Engineer: How does a nanobody grip a site where greasy helical side chains lie between an acidic patch and strands bearing basic residues? The target is a surface antigen domain-containing protein from Roseateles.

Target sequence: MTLGPPAQAAGWIAALKNTPAESFDDEDLQMFLAAGVKALNAEGTPEVVNWSNPATGAAGRFKELRRTETKDGRTCKRLQIWVSMKKWGEKSSVWMACKSEQGRWGLAAAK

Starting nanobody: DVQLQASGGGSVQAGGSLRLSCVASQNIRANHSFGWYRQVPGSQRERVALITGGIIWMAGSVEGRFTISRDNAKNSIYLQMNNLKPEDSAVYYCRAWGRMSYWGQGTQVTVSS

Analyst: It has to cover the hydrophobic surface while satisfying nearby charges. All structures and binding effects here are computed, not measured, and numbering runs sequentially along each chain. Initially, the binder's CDR2 covers the target's helices, while framework Arg47 and CDR3 Arg95 form salt bridges with target Asp26. Each variant is compared with the template, the best design so far.

Engineer: Is the p.Trp57Leu variant a stronger binder?

Analyst: Yes, it is predicted to be stronger, and becomes the template. In CDR2, tryptophan rests against target Ile13 and Leu29; leucine only grazes those and Leu16. Lighter contact doesn't explain the gain, though a smaller side chain may let the loop settle.

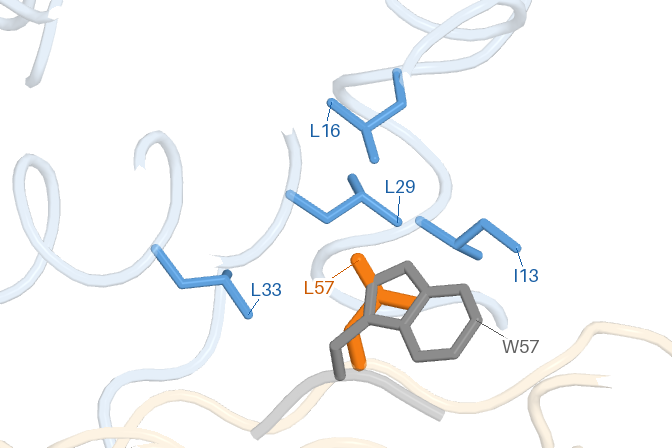
Binder p.Trp57Leu near target Ile13, Leu16, Leu29 and Leu33, with the old side chain gray, the new one orange and target residues blue. Throughout, dashed lines are the polar contacts of just the one model drawn; the text follows the consensus of the predictions, so the two can differ.

Engineer: Does p.Gly53Leu/p.Arg95Phe cost us binding?

Analyst: Yes, heavily in the prediction, with no reliable complex. CDR2 Gly53 skims target Val37, Asn41 and Trp105, so leucine may not fit, while phenylalanine cannot keep Arg95's salt bridge to target Asp26. Either could be responsible.

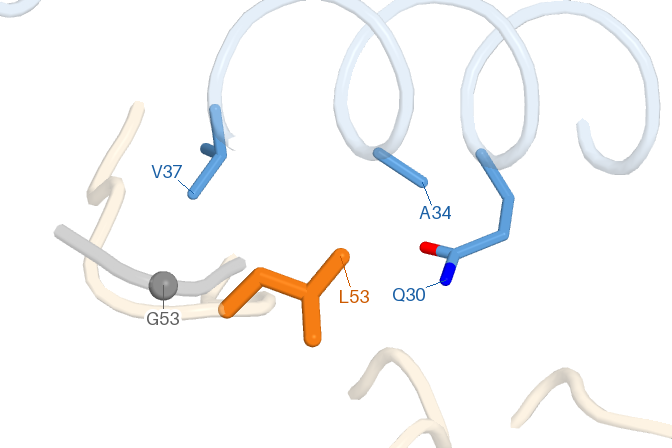
Binder p.Gly53Leu with target Gln30, Ala34 and Val37.

Engineer: In which direction does p.Ser33Tyr push binding?

Analyst: Sharply downward, as modelled, leaving the docking uncertain. CDR1 Ser33 just brushes target Gln30, and there may be too little room for a ring.

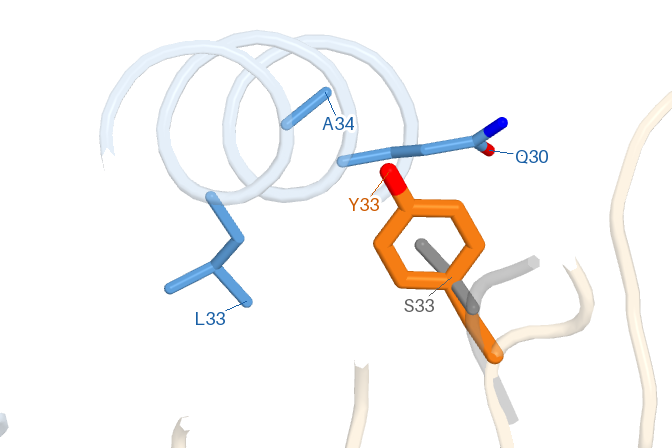
Binder p.Ser33Tyr with target Gln30, Leu33 and Ala34.

Engineer: Does p.Ile55Val bind more tightly or more loosely than the template?

Analyst: Much more loosely, the prediction says, with no convincing placement. CDR2 Ile55 nestles among target Trp12, Gly36, Val37 and Leu40. Valine is only one carbon smaller, suggesting this hydrophobic hollow needs filling closely.

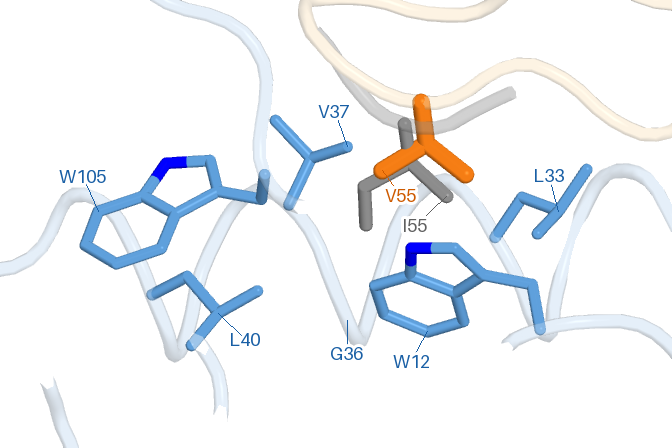
Binder p.Ile55Val with target Trp12, Gly36, Val37 and Leu40.

Engineer: Does p.Leu50Tyr make a stronger binder?

Analyst: No, it is predicted to be far weaker, without a dependable binding mode. CDR2 Leu50 lies against target Leu29 and Leu33. A rigid ring with a hydroxyl probably fits poorly against these leucines.

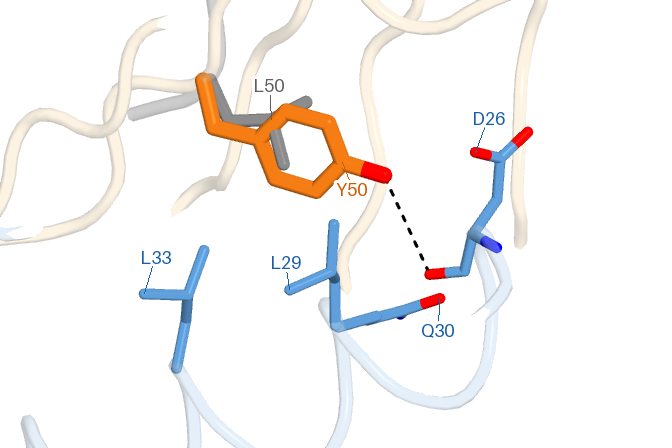
Binder p.Leu50Tyr with target Asp26, Leu29 and Leu33.

Engineer: Is there a cost to p.Thr52Glu/p.Ile55Val?

Analyst: Yes, a large predicted loss, and the complex is unresolved. CDR2 Thr52 contacts target Leu33 and Val37, unpromising neighbours for a charge. But valine at binder position 55 is already damaging alone, so glutamate's share is unknown.

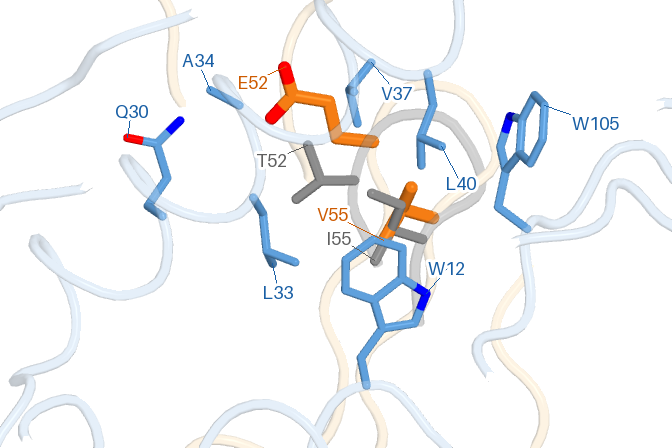
Binder p.Thr52Glu/p.Ile55Val with target Trp12, Leu33, Val37 and Leu40.

Engineer: Which way does p.Thr52Leu/p.Ile55Val move binding?

Analyst: Far downward in the prediction, again with uncertain docking. Leucine is chemically closer to Thr52's hydrophobic partners, but it doesn't rescue the valine mutation, and its own effect stays hidden.

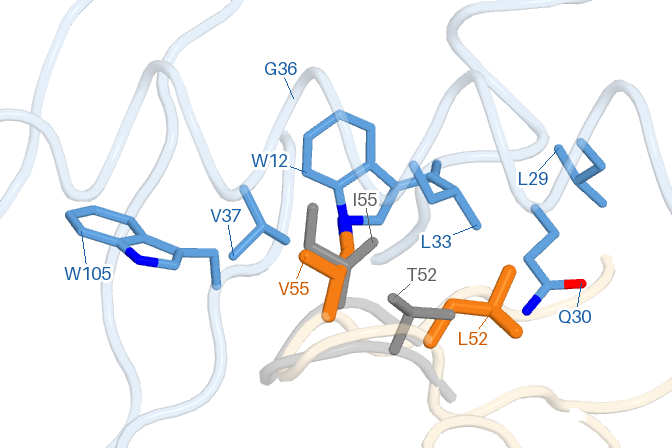
Binder p.Thr52Leu/p.Ile55Val with target Trp12, Leu33 and Val37.

Engineer: Is p.Trp97Arg tighter or looser?

Analyst: Much looser, as computed, with no trustworthy orientation. CDR3 Trp97 leans on target Gln30. Despite the nearby acidic residues, a flexible cation apparently cannot replace that flat aromatic face.

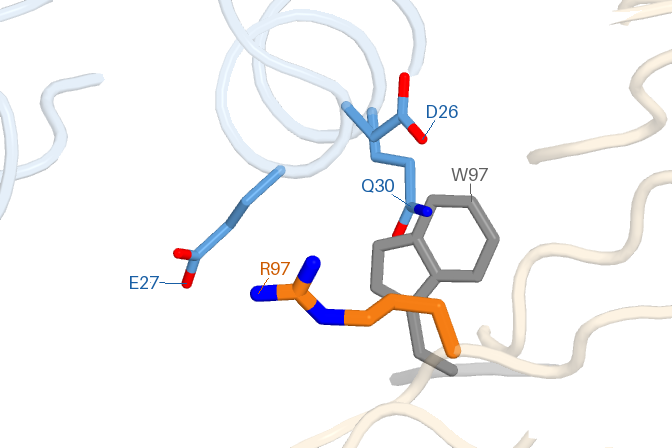
Binder p.Trp97Arg with target Asp26, Glu27 and Gln30.

Engineer: Is p.Gly54Phe stronger?

Analyst: No, predicted binding is far weaker, and no clear complex emerges. CDR2 Gly54 makes a backbone-to-backbone hydrogen bond with target Trp105. A bulky nonpolar ring may obstruct that approach to the strand.

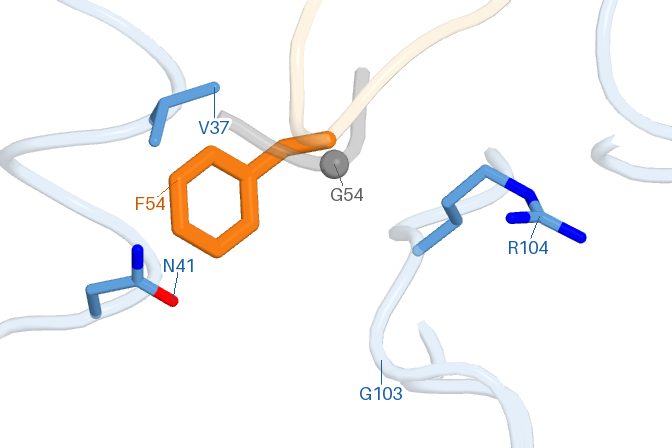
Binder p.Gly54Phe with target Val37, Asn41, Gly103 and Arg104.

Engineer: Does p.Ala59Val cost anything?

Analyst: No, predicted binding holds about level, and the template stays. Neither side chain at this CDR2 position touches the target consistently. Binder Leu57 gains packing on target Ile13, without evident benefit.

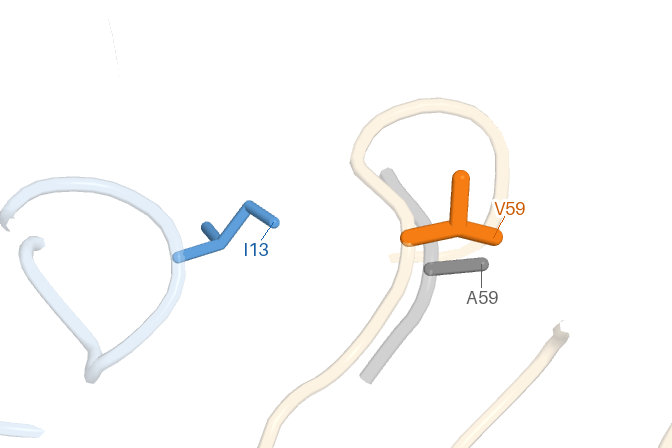
Binder p.Ala59Val with target Ile13.

Engineer: Where does p.Ser33Asp take binding?

Analyst: Steeply downward, as predicted, with no assured placement. Aspartate puts extra bulk and a negative charge where serine brushes target Gln30, on a helix that already carries acids. Either may hurt.

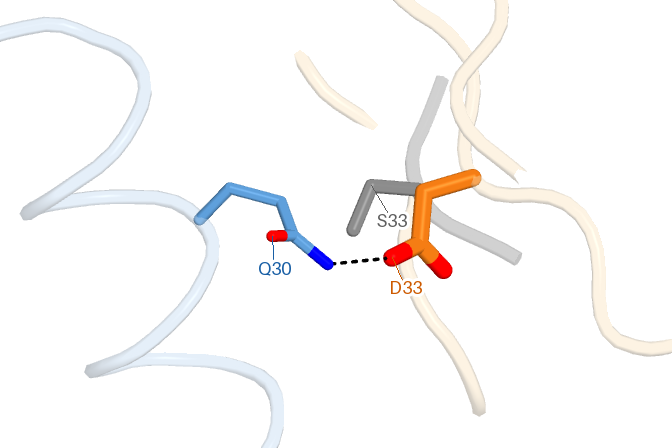
Binder p.Ser33Asp with target Gln30.

Engineer: Does p.Ser33Ile/p.Leu50His hold more tightly or more loosely?

Analyst: Far more loosely in the model, and the arrangement is uncertain. Isoleucine adds bulk beside target Gln30, while histidine brings polarity to target Leu29 and Leu33. Their effects cannot be separated.

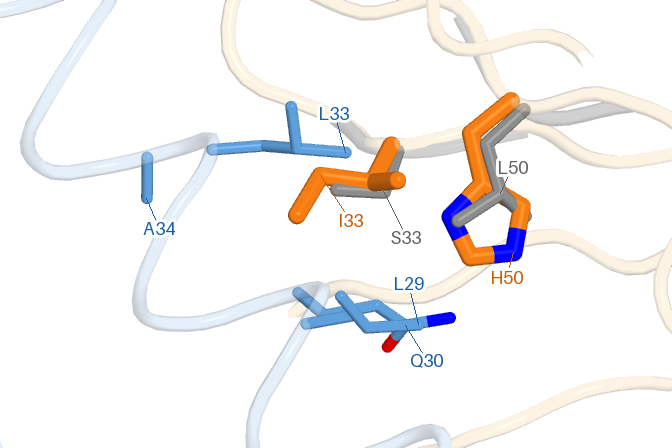
Binder p.Ser33Ile/p.Leu50His with target Leu29, Gln30, Leu33 and Ala34.

Engineer: Is p.Ser33His a stronger binder?

Analyst: No, it is predicted to be weaker. Histidine settles against target Ala34, whereas serine only brushes Gln30. Making that contact may displace better ones.

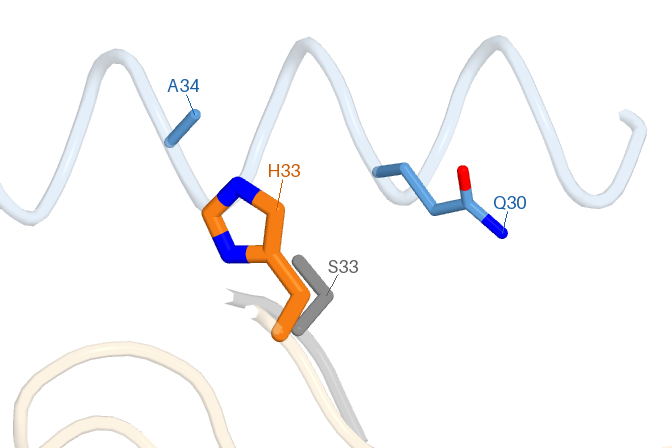
Binder p.Ser33His with target Gln30 and Ala34.

Engineer: Do we lose binding with p.Gly54Asp?

Analyst: No, there is a large predicted gain, and this becomes the template. Aspartate keeps glycine's backbone bond to target Trp105, packs against that residue, and adds a hydrogen bond to Asn41 and a salt bridge to Lys99. Binder Gly53 gains a backbone hydrogen bond to target Arg104, and binder Leu57 packs against target Ile13 and Leu33. Unlike phenylalanine, a short carboxylate seems to complement this polar, basic edge.

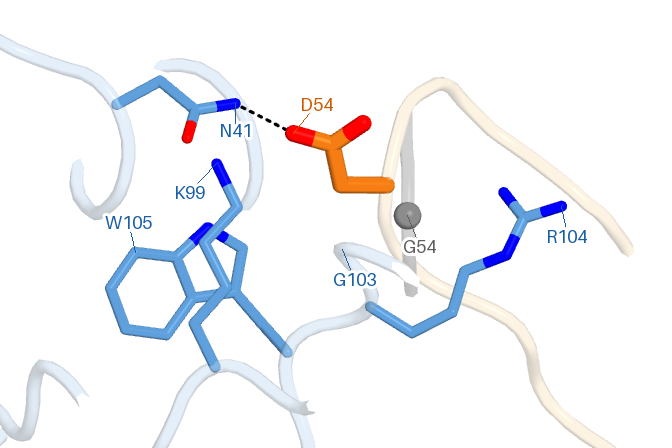
Binder p.Gly54Asp with target Asn41, Lys99, Arg104 and Trp105.

Engineer: In which direction does p.Ile56Ala/p.Trp97Phe push binding?

Analyst: Upward in the prediction, so both mutations enter the template. CDR2 Ile56 lies against target Arg104, whereas alanine merely grazes Trp12. Phe97 preserves the aromatic contact with target Gln30. Binder Ile55 gains packing on target Trp105, though Gly53 loses its bond to target Arg104 and Leu57 its packing on target Ile13. Neither mutation can be credited alone.

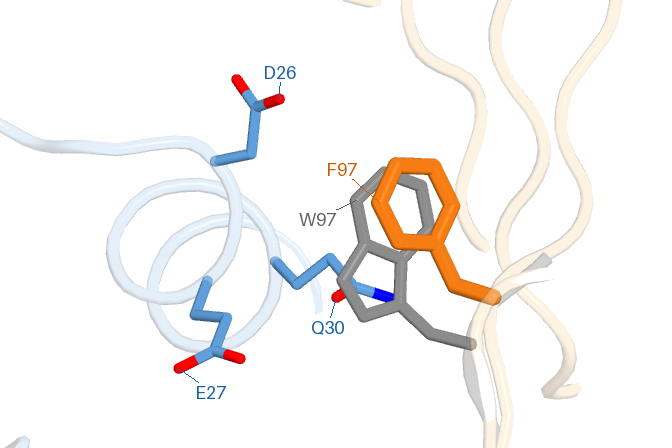
Binder p.Trp97Phe with target Asp26, Glu27 and Gln30.

Engineer: On this template, is p.Ser33Tyr tighter or looser?

Analyst: Much looser, as modelled. Serine now sits against target Gln30; tyrosine keeps that and reaches Leu33. Binder Asp54 and Leu57 pick up target Val37 and Ile13, respectively. However, binder Leu50 loses target Leu33, Thr52 loses target Ala34, and Asp54 loses its salt bridge to target Lys99. The ring seems to shift CDR2.

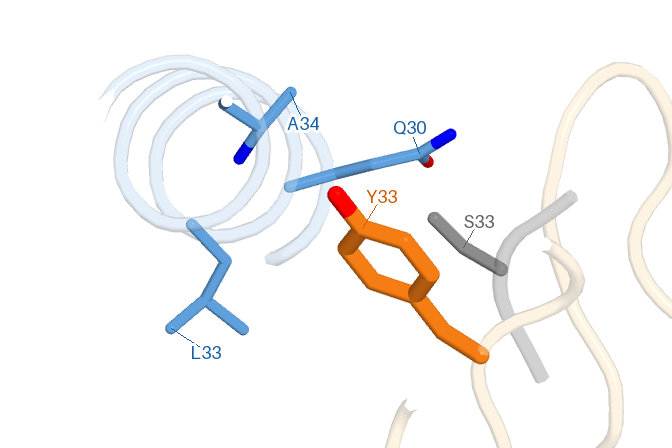
Binder p.Ser33Tyr with target Gln30, Leu33 and Ala34.

Engineer: Is the p.Ser33Asn variant stronger?

Analyst: No, it is predicted to be far weaker. Asparagine keeps the contact with target Gln30, and binder Leu57 regains target Ile13, but target Trp105 loses a hydrogen bond from binder Asp54 and packing from Ile55. Even modest growth here appears to disturb distant contacts.

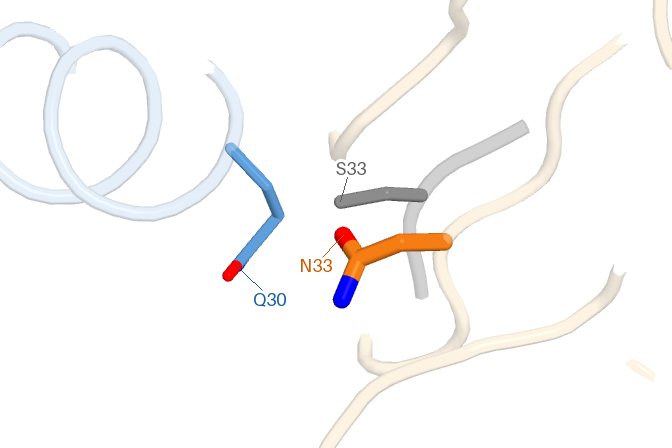
Binder p.Ser33Asn with target Gln30.

Engineer: Which design comes out best overall?

Analyst: The one carrying p.Gly54Asp/p.Ile56Ala/p.Trp57Leu/p.Trp97Phe. It is predicted to bind far better than the start, with a confidently modelled interface.

Final nanobody: DVQLQASGGGSVQAGGSLRLSCVASQNIRANHSFGWYRQVPGSQRERVALITGDIALMAGSVEGRFTISRDNAKNSIYLQMNNLKPEDSAVYYCRAFGRMSYWGQGTQVTVSS

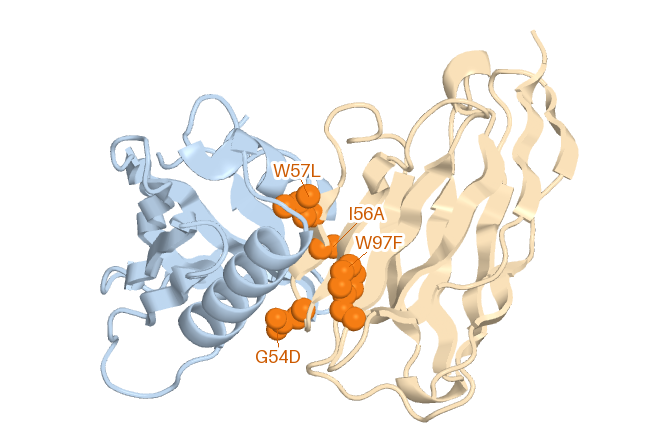
The whole final complex, with the target pale blue, the binder pale orange and side chains that differ from the start as orange spheres.

Engineer: So what does this target want from a binder?

Analyst: The predictions favor a closely fitted hydrophobic centre flanked by matching charges. Binder Leu50, Thr52, Ile55 and Leu57 cover the patch around target Trp12, Leu29, Leu33 and Val37, with isoleucine preferred over valine at 55 and leucine over tryptophan at 57. On one flank, binder Asp54 meets target Asn41, Lys99 and Trp105. On the other, binder Arg47, Arg95 and Tyr37 engage target Asp26, although none is tested alone.

Against target Gln30, the predictions favor an aromatic at binder position 97 and the small serine at 33, where every larger replacement fares worse. Alanine at 56 is supported only alongside Phe97. They disfavor tyrosine at 50, phenylalanine at 54 and arginine at 97, and any added bulk that buys a local contact by unsettling CDR2.